# Mutational analysis of a nanobody designed against a DUF86 domain-containing protein

The target was a DUF86 domain-containing protein, or possibly one domain of it.

Target sequence: MRKDPEVFLAHILESIDLIEGYSAGKTREEFVESRQLQDAIIRRIEIIGEAVKNLPEDFKRNHPEIAWQKVAGMRDVLIHQYFGVDLALTWDVIQSDIPDLKRYISRIREGRK

The site examined comprised target K53 and much of the stretch from A67 to D92, partly helix and partly loop. The binder was a 116-residue nanobody, and both chains were numbered sequentially, without an antibody numbering scheme.

Starting nanobody: QVQLQESGGGLVQPGGSLRLSCAASGDISSIKFLGWYRQSPGKQRELVATIFNDDSTFHVYSVKGRFTISRENAKNAWYLQMNSLKPEDTGVYYCHALLKDRSQSWGQGTQVTVSS

Predicted complex (target, then binder):
């Protein structure tokens, strides 16, 4: 199968759905206390970033409404070499940036139909 | 290598404003993104804000709406505009760069003190 942007857009949405499922019904305190939940969410954020890096550059230029460099670098912002995972910022990303990304990616896929 | 130098810290009253500057020298093109961290007394260093090469940003919840990270490419300089300062914003503020090879560079820090 050729490297169609649709493949990577689907991977992004799949990872978002998993993040939403993992965090559903969880409190901030439950997130902070669960290393397993933290690791699962960070792994999905990494996968989202990798999918963005594989999107064609002309595709990304045609969709400037998405901050592609922020999405691709999101994991590196959340995980600091010396201080570990920024749990407060990670929780904020789950509650705001991830839903926003879902909305933009879903709109892009709708427009491609 | 990248070297970072902060400036603009000082003493300010609650509700006041400060603008921090970070000047970068060396291999500037190697910077992937730049951020500001702060360390309050008795606490670990924490992220405040990050700016990417496309000018997109993160700001942590406690400063969102009050602080703004920005950059000036012509001067190889980055800024943190801090408005509506509170005593809890007191701390040492550090400029931090993540490089494309994933190495990191830190400034020496600048003191910000917010007291009535």
């Amino acid at each position: 199968m050729r490297k169609d942007p649709e493949v990577f857009l689907a991977h992004i949405l799949e990872s978002i759905d998993l993040i939403e499922g993992y965090s559903a019904g969880k409190t901030r305190e439950e997130f902070v206390e669960s290393r397993q939940l933290q690791d699962a969410i960070i792994r999905r954020i990494e996968i989202i970033g990798e999918a963005v890096k594989n999107l064609p550059e002309d595709f990304k230029r045609n969709h400037p409404e998405i901050a592609w460099q922020k999405v691709a670098g999101m994991r590196d912002v959340l995980i600091h070499q010396y201080f570990g995972v920024d749990l407060a910022l990670t929780w904020d990303v789950i509650q705001s940036d991830i839903p926003d990304l879902k909305r933009y990616i879903s709109r892009i896929r709708e427009g491609r139909k | 290598q990248v070297q970072l130098q902060e400036s603009g810290g000082g003493l300010v009253q609650p509700g006041g404003s400060l603008r921090l500057s970070c000047a970068a020298s060396g291999d500037i093109s190697s910077i992937k993104f730049l951020g500001w961290y702060r360390q309050s007394p008795g606490k670990q260093r924490e992220l405040v804000a990050t700016i990417f090469n496309d000018d997109s940003t993160f700001h942590v919840y406690s400063v969102k709406g009050r602080f703004t990270i920005s950059r000036e490419n012509a001067k190889n300089a980055w800024y943190l505009q801090m408005n509506s300062l509170k005593p809890e914003d007191t701390g040492v503020y550090y400029c931090h760069a993540l490089l494309k090879d994933r190495s990191q560079s830190w400034g020496q820090g600048t003191q910000v003190t917010v007291s009535s």

All structures and binding effects reported here were computed, and none was measured. The starting nanobody, which could not be placed reliably on the target, served as the first lead. Every mutation was made in the binder, and each trial was built on and compared with the current lead.

## 1. F58→Y/R102→K

The F58→Y/R102→K variant showed poorer predicted binding. It added a hydroxyl to a CDR2 ring and changed the type of positive group in CDR3. Neither design had a dependable binding mode, so contacts could not explain the decline.

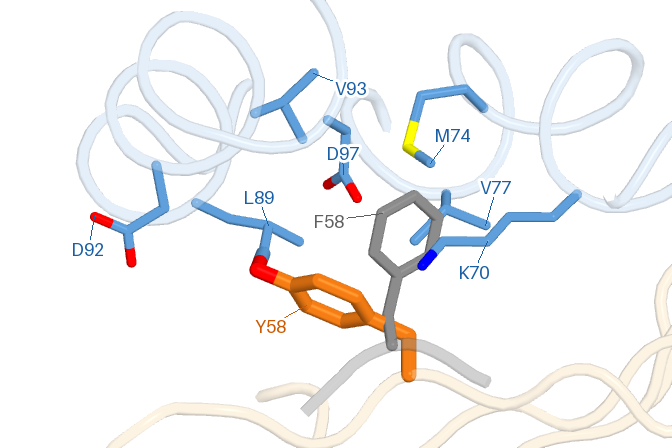
F58→Y near target K70, M74, V77 and L89, with the old side chain gray, the new one orange and target residues blue. These views use one predicted model apiece and draw its polar contacts as dashes; a bond that most other predictions lack is treated as absent in the text.

## 2. F33→I/S56→A

The predicted affinity conferred by F33→I/S56→A trailed that of the current lead. CDR1 lost an aromatic ring and CDR2 a hydroxyl. The placement remained uncertain, and the two effects could not be separated.

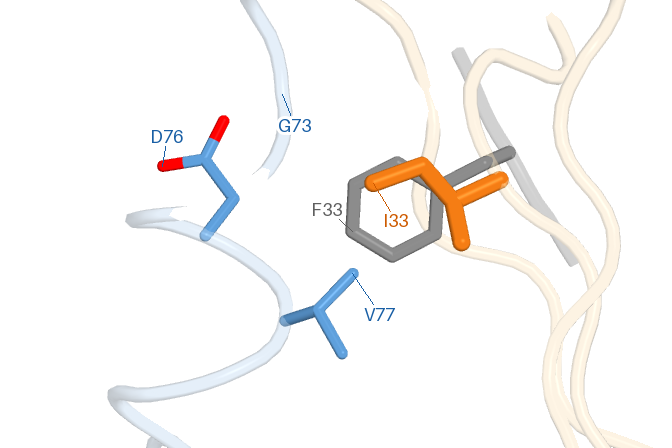
F33→I beside target G73, D76 and V77.

## 3. F52→D

In the F52→D variant, the modelled interaction with the target was weakened. A large hydrophobic CDR2 side chain became a small acid, which is costly to bury, but no reliable interface was available to test that explanation.

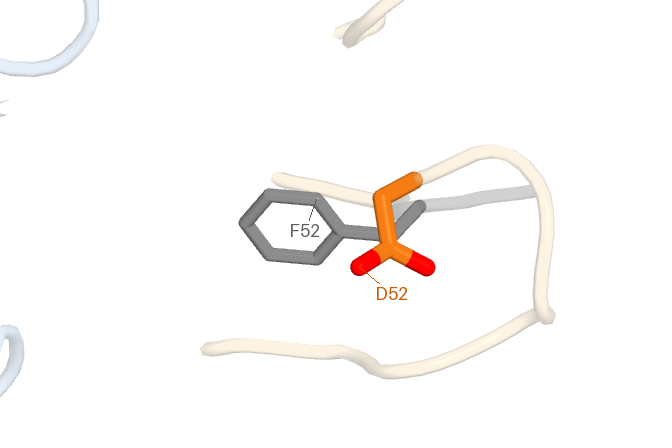
F52→D, with the earlier binder laid onto the variant's pose and no target residue close enough to draw.

## 4. I28→V

Predicted affinity after I28→V stood about level with that of the current lead. The slightly smaller CDR1 side chain made no persistent contact with the target, suggesting a position outside the interface. The mutation was not kept.

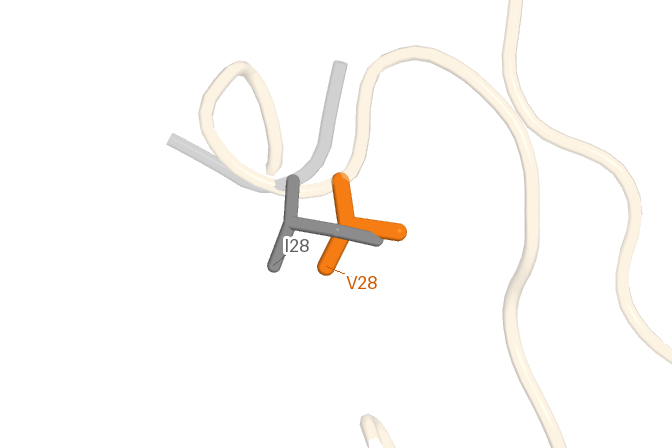
I28→V, with no target residue close enough to draw.

## 5. N53→R/L98→I

Under N53→R/L98→I, computed affinity went down. CDR2 gained a long cation, and a CDR3 leucine became its β-branched isomer. The binding mode stayed unresolved, leaving no structural explanation.

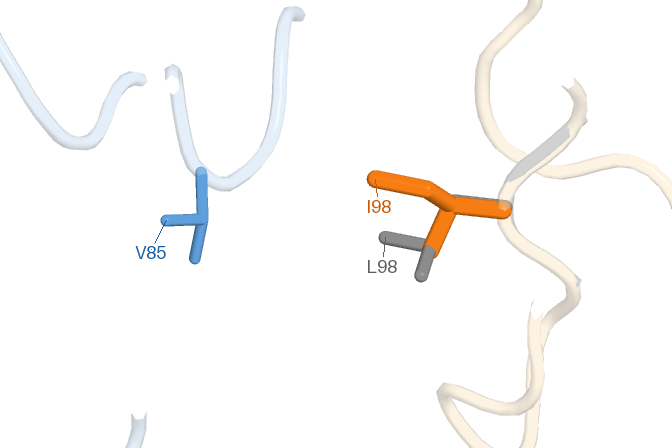
L98→I near target V85, with the earlier binder laid onto the variant's pose.

## 6. L98→F

Given L98→F, the variant was expected to far surpass the current lead in binding. The nanobody now adopted a defined position, with F98 of CDR3 resting against target D76. A broad, rigid ring plausibly covered this part of the helix better than leucine could. The variant became the current lead.

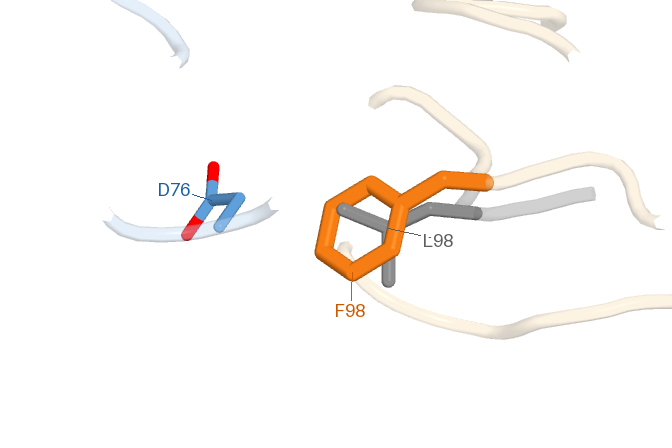
L98→F beside target D76.

## 7. F58→I

The F58→I variant showed better predicted binding. Binder F58 had lain against target K70, M74, V77 and V93. Isoleucine kept the first three and reached target L89 in place of V93. This largely nonpolar patch appeared to suit a branched aliphatic side chain better than a flat ring. The mutation was carried forward alongside L98→F.

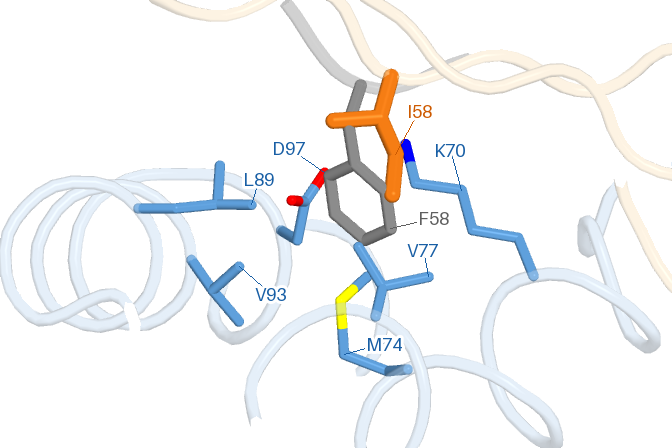
F58→I among target K70, M74, V77, L89 and V93.

## 8. S56→W

The predicted affinity conferred by S56→W fell far behind that of the current lead. The small CDR2 serine had sat against target K70, whereas the tryptophan variant could not be placed reliably. There was probably too little room for an indole.

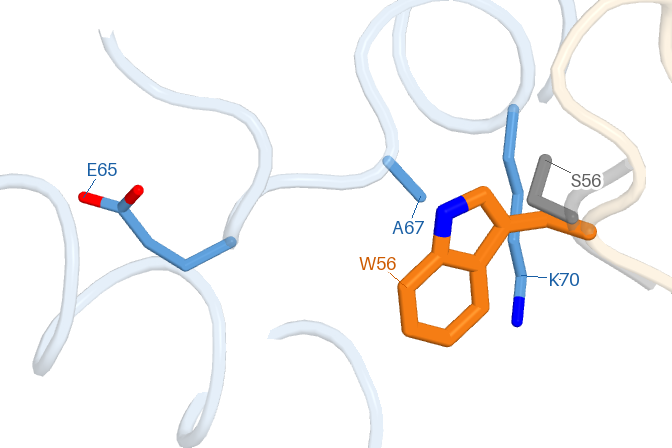
S56→W near target E65, A67 and K70.

## 9. F52→Y/N53→H

In the F52→Y/N53→H variant, the modelled interaction was greatly weakened. Binder F52 had spanned target Q69, K70, G73 and V77, while binder N53 had hydrogen-bonded through its backbone to target Q69. The variant lost this defined binding mode. Either a buried hydroxyl or a crowding imidazole could have been responsible.

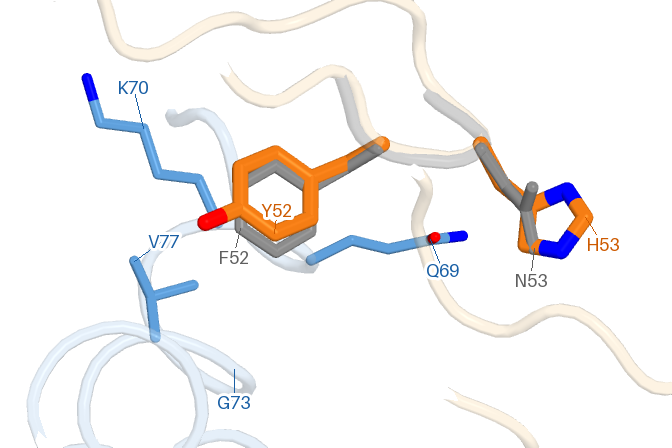
F52→Y/N53→H laid onto the earlier design's pose, near target Q69, K70, G73 and V77.

## 10. K32→Y/F52→Q

Predicted affinity after K32→Y/F52→Q stood far below that of the current lead, and the placement became uncertain. Binder K32 in CDR1 had formed a salt bridge with target D76, though it also lay near the like charge of target K53. The pair removed both that charge and the ring that position 52 had laid along the helix, so neither loss could be singled out.

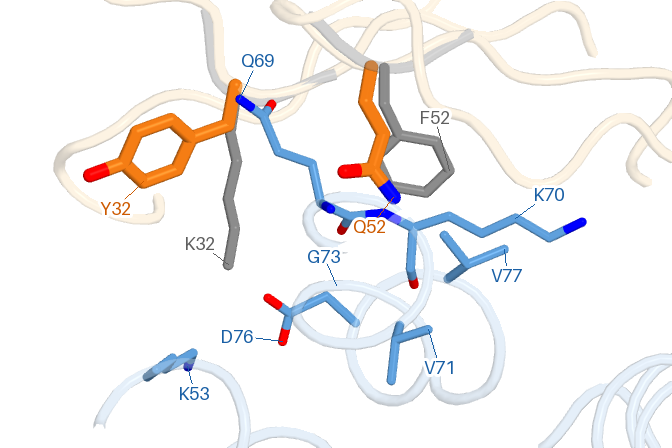
K32→Y/F52→Q laid onto the earlier design's pose, near target K53, Q69, G73, D76 and V77.

## 11. D54→V

Under D54→V, computed affinity dropped sharply. Binder D54 in CDR2 had rested on target Q69 and hydrogen-bonded to its backbone, and the variant had no dependable binding mode. Valine carries neither a charge nor a polar group, and some property of the carboxylate was probably needed.

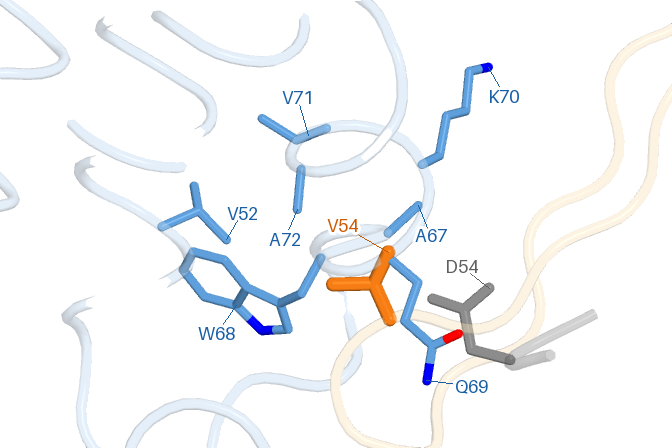
D54→V laid onto the earlier design's pose, near target W68, Q69 and K70.

## 12. N53→D/F98→V

Given N53→D/F98→V, the variant was expected to fall short of the current lead. Position 53 lost its backbone hydrogen bond to target Q69, and valine at 98 no longer held contact with target D76. A new hydrogen bond from framework Y37 to target H80 did not compensate. The result was consistent with a need for bulk at 98, although the added acid may also have contributed.

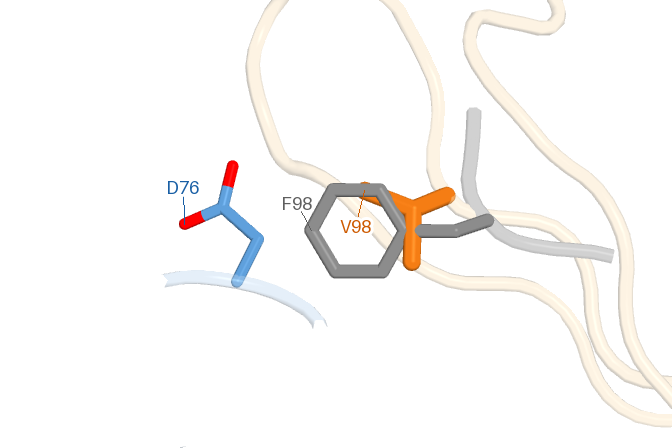
F98→V beside target D76.

## 13. N53→G/I58→A

The N53→G/I58→A variant showed much poorer predicted binding and could not be positioned with confidence. Alanine was probably too short to fill the patch of target K70, M74, V77 and L89 that binder I58 had occupied. Glycine could still in principle bond to target Q69 through its backbone, but this trial did not separate the two mutations.

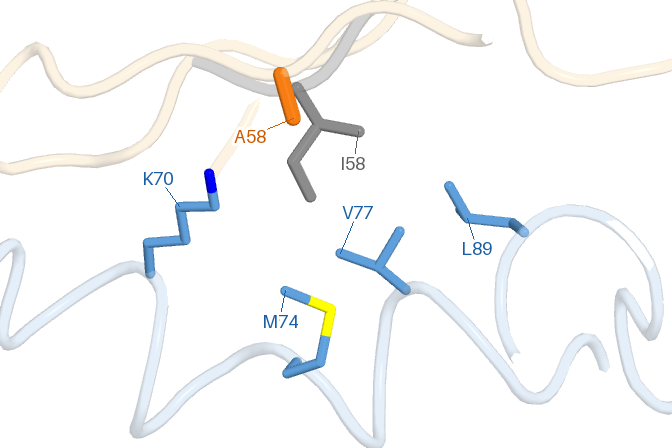
I58→A laid onto the earlier design's pose, near target K70, M74, V77 and L89.

## 14. R102→H

The predicted affinity conferred by R102→H roughly equalled that of the current lead. Binder R102 in CDR3 had formed a salt bridge with target D76 while lying close to the positive target R75. Histidine only grazed D76, so the lost attraction and the relieved repulsion may have cancelled. Arginine was retained.

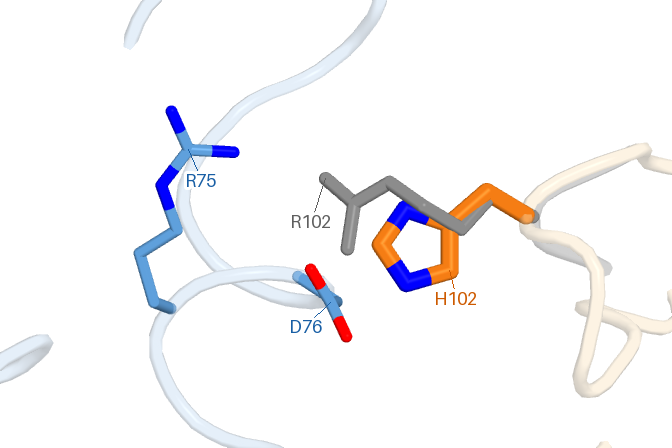
R102→H beside target R75 and D76.

## 15. T50→D

In the T50→D variant, the modelled interaction was severely weakened, and the binding mode became unclear. The CDR2 threonine had made only glancing contact with target V77, so lost packing seemed an insufficient explanation. More likely, a carboxylate was poorly tolerated beside this hydrophobic surface.

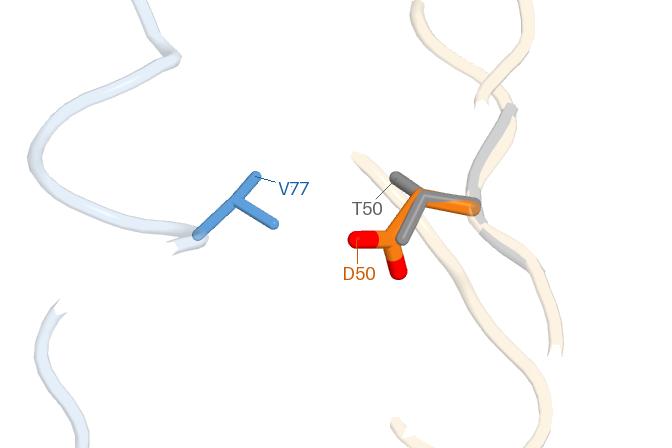
T50→D laid onto the earlier design's pose, beside target V77.

## 16. F33→L/F98→L

Predicted affinity after F33→L/F98→L stood below that of the current lead. Binder F33 had pressed against target D76 and V77, which leucine only brushed, while L98 still touched target D76. Thinner packing at 33 may have mattered, but trial 6 had already favored phenylalanine over leucine at 98, so the cost could not be apportioned.

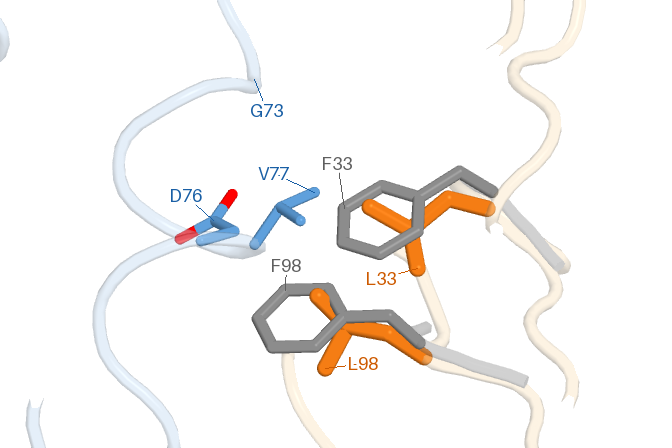
F33→L/F98→L near target G73, D76 and V77.

## 17. F33→P

Under F33→P, computed affinity fell steeply. Position 33 lost its hold on target D76 and V77, and closer packing of binder T50 against V77 did not make up for it. This single mutation supported a role for the aromatic ring, although proline may also have distorted CDR1.

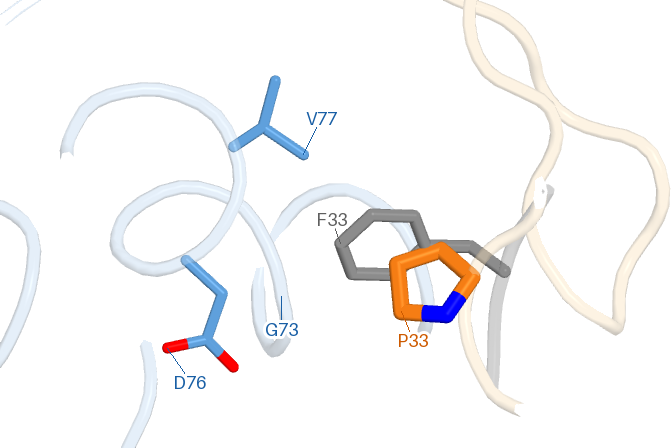
F33→P near target G73, D76 and V77.

## 18. D54→N

Given D54→N, the variant was expected to fall far short of the current lead. Asparagine still lay against target Q69 and still shared a hydrogen bond with it, so the contacts did not account for a loss of this size. Since both valine and asparagine removed the negative charge, the charge itself may have mattered, perhaps through attraction to nearby target K70.

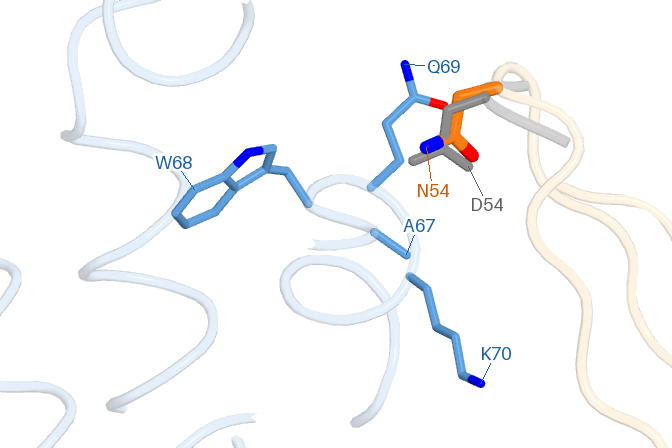
D54→N near target A67, W68, Q69 and K70.

## 19. N53→G/Q104→Y

The N53→G/Q104→Y variant showed better predicted binding. Glycine preserved the backbone hydrogen bond to target Q69. In CDR3, binder Q104 had touched and hydrogen-bonded to target H80. Tyrosine gave up that bond but lay across target H80 and Q81 and bonded to the Q81 backbone. The wider contact was a plausible source of the gain, though neither mutation was tested alone. The tolerance of glycine here also pointed toward I58→A as the main liability in trial 13. Both mutations were kept.

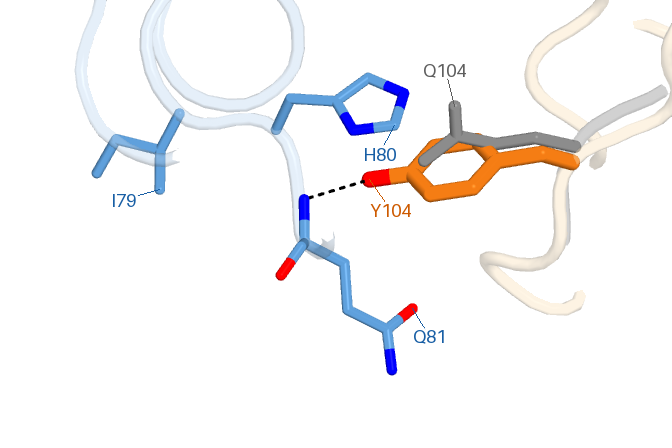
Q104→Y beside target I79, H80 and Q81.

## Final design and requirements of the target

The best design carried N53→G/F58→I/L98→F/Q104→Y. It was predicted to bind far better than the starting nanobody, with a confidently modelled interface.

Final nanobody: QVQLQESGGGLVQPGGSLRLSCAASGDISSIKFLGWYRQSPGKQRELVATIFGDDSTIHVYSVKGRFTISRENAKNAWYLQMNSLKPEDTGVYYCHAFLKDRSYSWGQGTQVTVSS

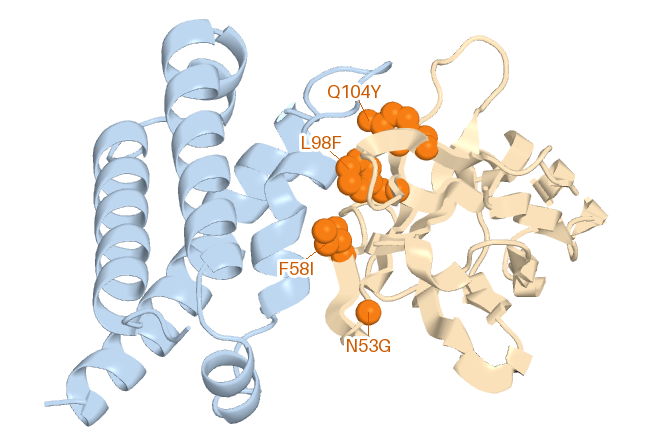
The final complex, with the target pale blue, the binder pale orange and side chains that differ from the start as orange spheres.

The predictions favored hydrophobic coverage of the target surface from Q69 to V77. This meant phenylalanine at binder 33 and 98 over target D76, phenylalanine at binder 52 along target Q69, K70, G73 and V77, and isoleucine at binder 58 against target K70, M74, V77 and L89. The evidence was clearest for 98 and 58, where single mutations brought predicted gains. Beside target Q69 and K70, the predictions favored aspartate at binder 54 and a small residue at 56, while glycine sufficed for the backbone bond at 53.

The target's loop provided a second contact area. Binder Y104 covered target H80 and Q81, binder H96 hydrogen-bonded to target H80, and framework Y37, Q44, R45 and W106 surrounded target F83. Of these binder positions, only 104 was varied.

The predictions argued against shrinking the hydrophobic side chains at binder 33, 58 and 98, replacing F52 with a polar residue, removing the charge at 54, adding bulk at 56 or placing an acid at 50. Salt bridges to target D76 appeared less important, since R102→H was neutral and the final model showed binder K32 and R102 only near the like charges of target K53 and R75, respectively.